Mutational analysis of a minibinder against an ORF6N domain-containing protein

The target is an ORF6N domain-containing protein, or possibly one domain of it. Its binding site spans helices, strands and loops, and combines hydrophobic side chains with several lysines and arginines.

Target sequence: MTTKSVIPTENAINKILIIRNQKVILDRDLALLYKVETRALKQAVKRNIKRFPPDFMFVLFKKEIDLLVSQNVIPSKSYLGGANPMAFTEQGVAMLSSVLKSERAIEVNILIMRAFVKLREIISTHKKVEEKLKEIESKLKEHDDQIVQIIQVINQLITPPASPKKKIGFSID

Starting binder, 80 residues: SEEELRARIAAVEALMAEAEAAVEQKSGEQREKALSDMVEILSGDEDFPFDDDDDLDPEDAYKFKMYQLRALKRFLEAEL

All structures and changes in binding described here are predicted, not measured. Each variant is made from and compared with the parent, the best design up to that point.

The first variant combines E to K at position 46 with L to V at position 56, and predicted affinity is much lower. In the parent's loop, E46 grazes target K62, while L56 lies against target K46 and R47. The variant cannot be placed reliably on the target. Charge repulsion or reduced packing could each contribute.

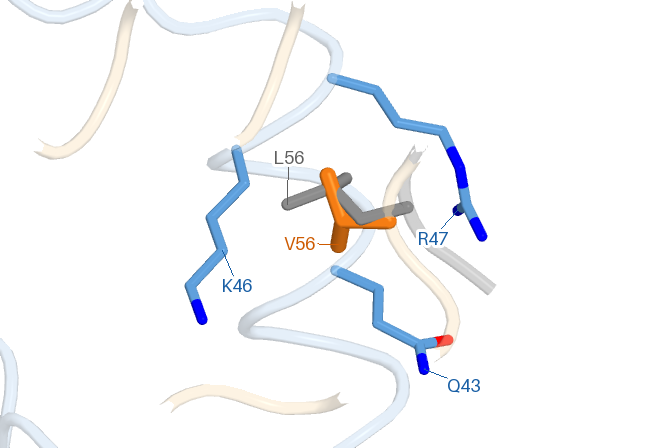
L to V at position 56 near target Q43, K46 and R47, with the old side chain gray, the new one orange and target residues blue. Throughout, dashed lines are the polar contacts of just the one model drawn; a bond that most other predictions lack is treated as absent in the text.

D to Q at position 53 with Y to L at position 67 gives a large predicted loss. Binder D53 normally forms a salt bridge with target R39. Y67, on binder helix 3, rests on target I49 and M57 and hydrogen bonds to the backbone of F52 and M57. No dependable complex emerges, and the missing charge and missing ring are both possible causes.

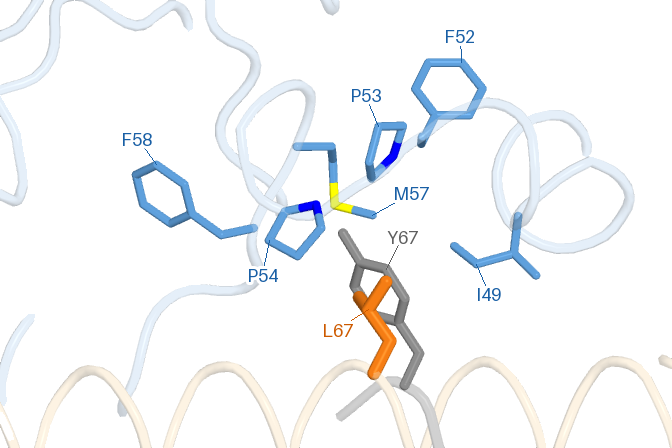
Y to L at position 67 beside target I49, F52 and M57.

Mutating F to K at position 48, D to M at position 51 and F to A at position 64 is predicted to be very harmful. The parent's F48 covers target V59 and F61, its D51 pairs with target K42 and K46, and its F64 contacts target K46, I49, V59 and M86. The variant's placement is uncertain, plausibly because two rings and a complementary charge disappear together.

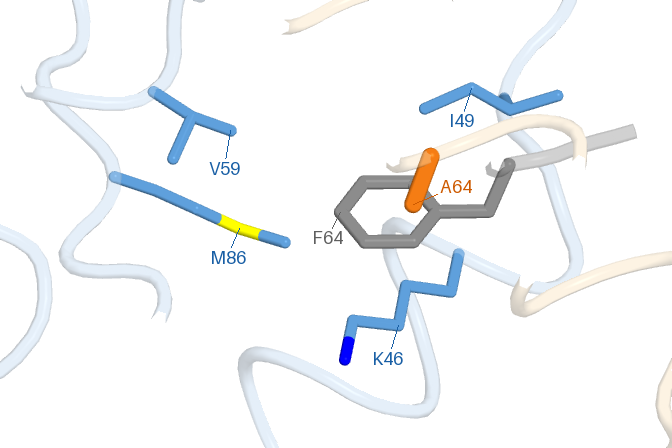
F to A at position 64 among target K46, I49, V59 and M86.

D to L at position 53 lowers predicted affinity. Leucine cannot keep the salt bridge to target R39 and finds no lasting partner. Binder D52 takes over that bridge, but binder P49 and Q68 lose their hydrogen bonds to target N84, so the cost may involve a wider rearrangement.

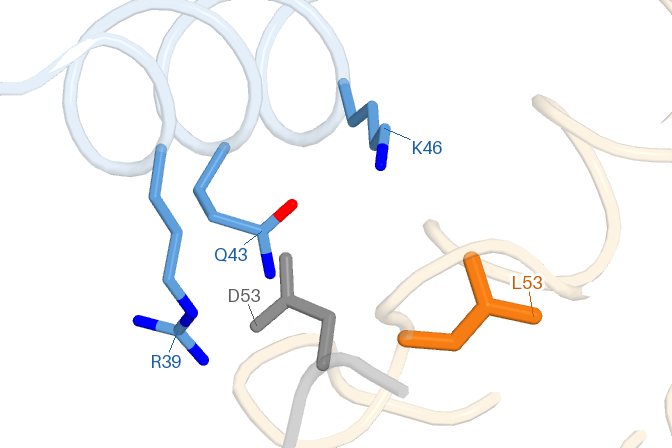
D to L at position 53 with target R39, Q43 and K46.

K to A at position 63 with Y to F at position 67 is predicted to be helpful, and this variant becomes the parent. Binder residue 63 only brushes target I49 in either form. F67 stays against target I49 and M57 without the tyrosine's hydrogen bonds. The hydroxyl thus appears dispensable on this nonpolar patch, although neither mutation can be credited alone.

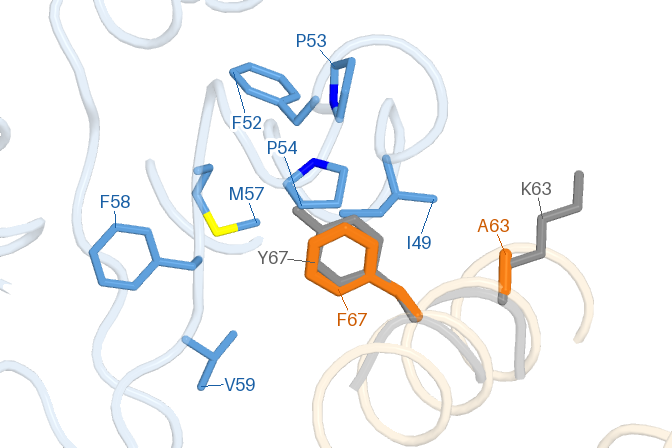
Y to F at position 67 and K to A at position 63 near target I49, F52 and M57.

With Q to T at position 68 and A to Y at position 71, predicted affinity falls sharply. In the parent, Q68 hydrogen bonds to target N84 and A71 just reaches target F61. The variant has no trustworthy bound structure. Threonine may be too short for the bond, or tyrosine too bulky for the space.

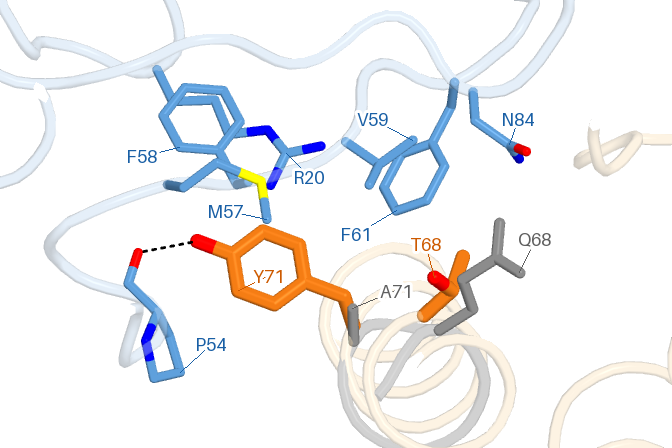
A to Y at position 71 and Q to T at position 68 with target M57, V59, F61 and N84.

K to E at position 26, F to Y at position 75 and A to E at position 78 together give a predicted gain and are carried forward. Binder Y75 sits on target F61 as the phenylalanine does, and positions 26 and 78 make no persistent contact before or after. Binder P49 gains contact with target F61 and loses its bond to N84. These contacts offer no clear explanation, though added negative charge may suit the basic site.

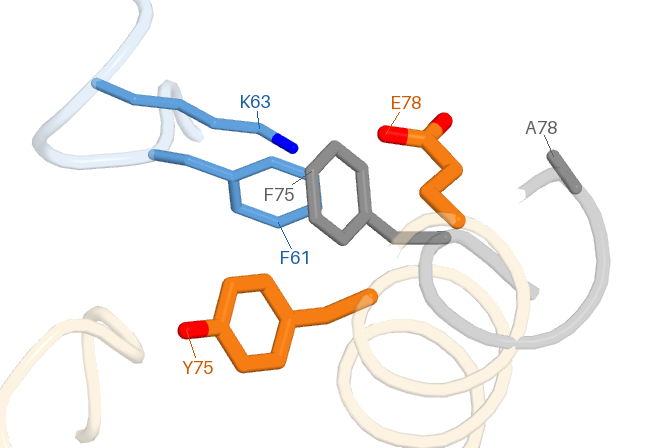
F to Y at position 75 and A to E at position 78 near target F61 and K63.

D to L at position 47 with E to M at position 79 is predicted to be harmful. The binder gives up a glancing contact from D47 to target K62 and a salt bridge from E79 to target K63, and neither replacement engages the target. Nonpolar side chains may be a poorer match for these lysines.

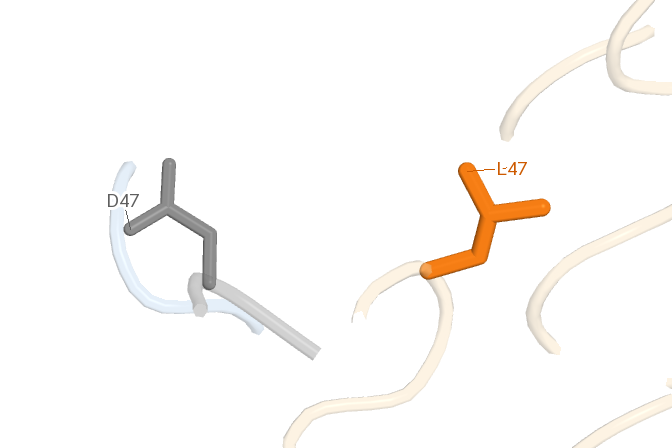
D to L at position 47, with the old binder overlaid on the new pose and no target residue near enough to draw.

P to V at position 49 raises predicted affinity, and the mutation joins the parent. Whereas the proline lies on target L60 and F61, the valine nestles against target K62, A83, N84 and P85 and forms a backbone-to-backbone hydrogen bond with N84. Unlike proline, valine has a backbone NH and no ring constraining the chain, which may let the loop fit more closely.

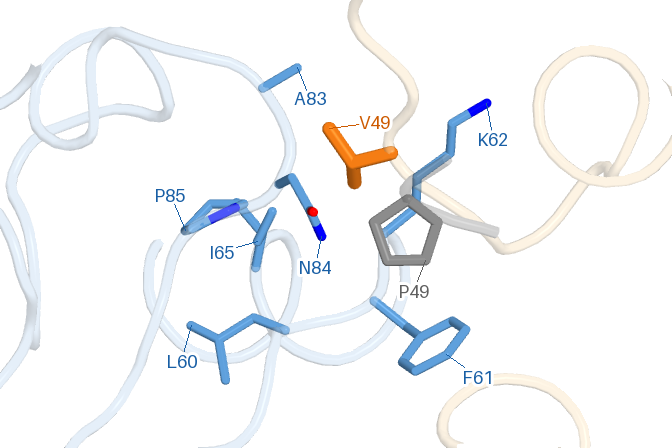
P to V at position 49 among target F61, K62, A83, N84 and P85.

D to E at position 51 with Q to E at position 68 produces a large predicted loss. Binder residue 51 keeps its contact with target A83 and adds salt bridges to K42 and K46, but binder residue 68 loses its hydrogen bond to target N84. The binder also shifts, and its V49 leaves target K62 and P85. The new charge pairs apparently cannot compensate.

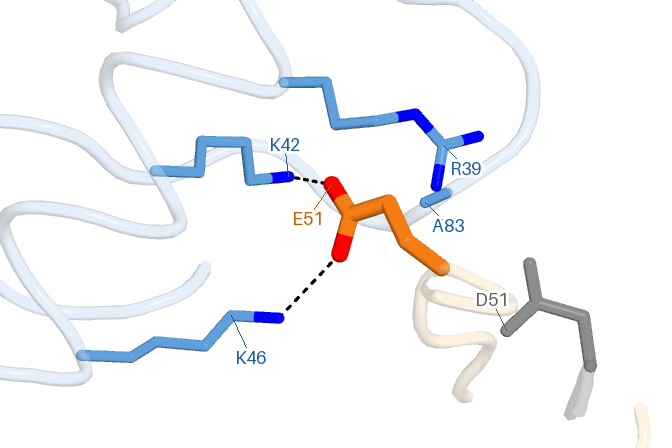
D to E at position 51 near target K42, K46 and A83, with the old binder overlaid on the new pose.

For A to I at position 19, E to L at position 46 and F to G at position 67, predicted affinity is far lower. Binder residue 19 stays out of the interface, and residue 46 trades a faint contact with target K62 for one with F61. Glycine removes the ring that covers target I49 and M57, leaving a marginal contact with P54, and the binder moves. Lost packing and a weakened helix are likely causes, though this mutation is not isolated.

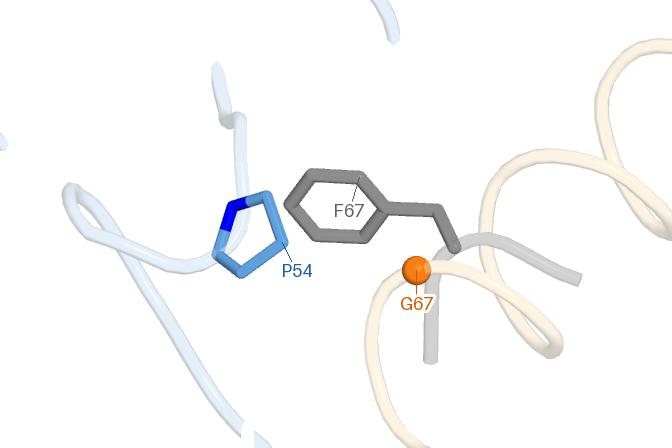
F to G at position 67 near target P54, with the old binder overlaid on the new pose.

E to P at position 59, F to M at position 64 and R to D at position 74 are together predicted to be harmless, but bring no gain and are not kept. Binder residue 59 has no stable partner in either form. M64 retains the phenylalanine's contacts with target K46 and I49 but not M86, and residue 74 leaves target P54. New packing of binder A71 on target F61 may offset these losses.

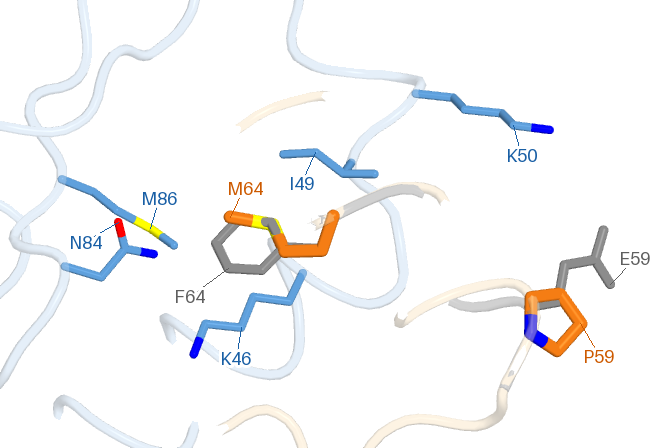
F to M at position 64 and E to P at position 59 with target K46, I49 and M86.

Combining V to I at position 12 with Q to E at position 68 gives a predicted loss. Binder residue 12, in helix 1, remains outside the interface. E68 fails to keep the glutamine's bond to target N84, and binder V49 again loses target K62 and P85, suggesting a poorer fit in this region.

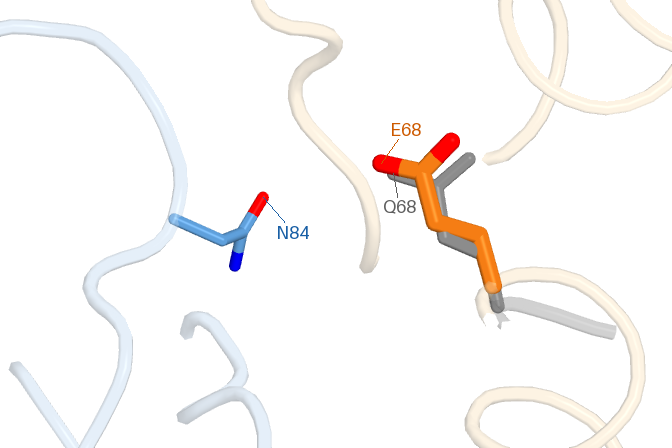
Q to E at position 68 beside target N84.

On its own, Q to E at position 68 is also predicted to be harmful. Here the hydrogen bond to target N84 survives, so the residue's own contacts do not explain the result. One possibility is that a carboxylate costs more than a neutral amide to remove from water.

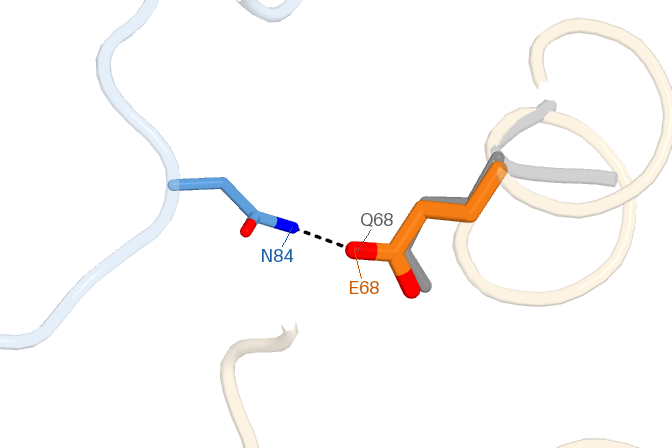
The single mutation Q to E at position 68, with target N84.

D to E at position 51 alone leaves predicted affinity about the same, and the parent stands. The longer side chain still touches target A83 and adds salt bridges to K42 and K46, while binder V49 loses its backbone bond to target N84. These effects may cancel. The earlier large loss with E51 and E68 therefore seems to require E68 and to be worsened by the combination.

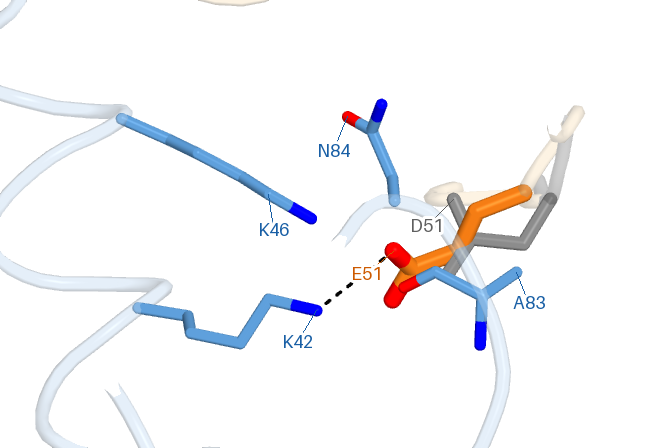
D to E at position 51 with target K42, K46, A83 and N84.

E to Q at position 79 is predicted to be harmless, without a gain, and is not adopted. The salt bridge to target K63 disappears, as does the bond from binder D54 to target Q43, so neither seems essential. The earlier loss at binder positions 47 and 79 may instead reflect the leucine or the methionine itself, although the parent differs.

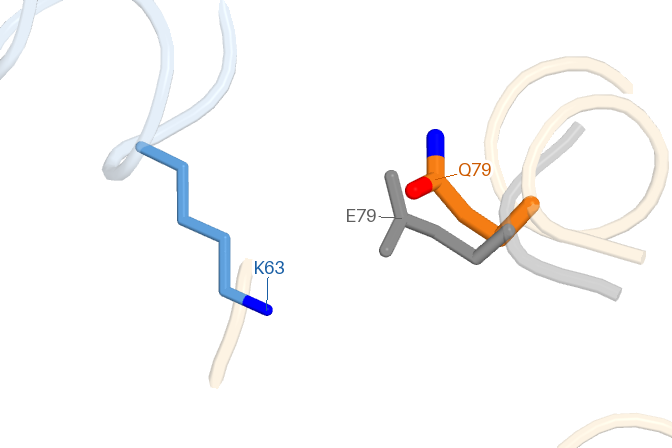
E to Q at position 79 beside target K63.

The best design is the variant that introduces P to V at position 49. It also carries E26, A63, F67, Y75 and E78, and its predicted affinity is far higher than that of the starting binder, with a confidently modelled interface.

Final binder: SEEELRARIAAVEALMAEAEAAVEQESGEQREKALSDMVEILSGDEDFVFDDDDDLDPEDAYAFKMFQLRALKRYLEEEL

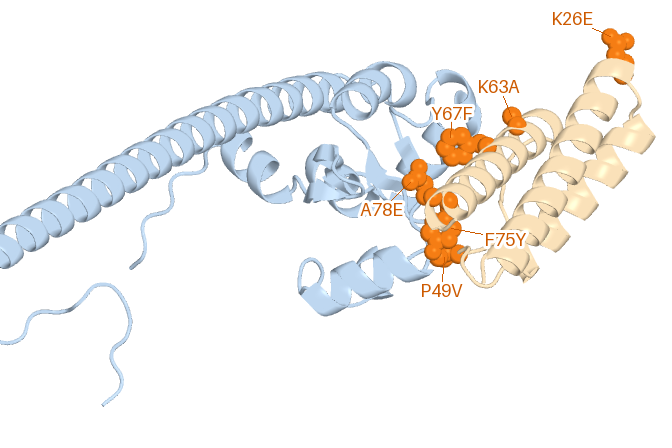
The whole final complex, with the target pale blue, the binder pale orange and side chains that differ from the start as orange spheres.

Against this target, the predictions favor a hydrophobic helix face beside an acidic loop. On the helix, they favor phenylalanine at position 67 against target I49 and M57, a large nonpolar residue at 64, and a neutral glutamine at 68 facing target N84. Binder F48, L72 and Y75 cover target F61. In the loop, valine at 49, with its backbone bond to target N84, is the one gain traced to a single mutation. Aspartate is preferred to leucine at 53, and either acid serves at 51.

The predictions disfavor glutamate at 68 and, on the evidence of combined mutations only, stripping bulk from 64 or 67 or replacing loop acids with nonpolar or basic residues. Extra salt bridges from positions 51 and 79 bring little predicted benefit.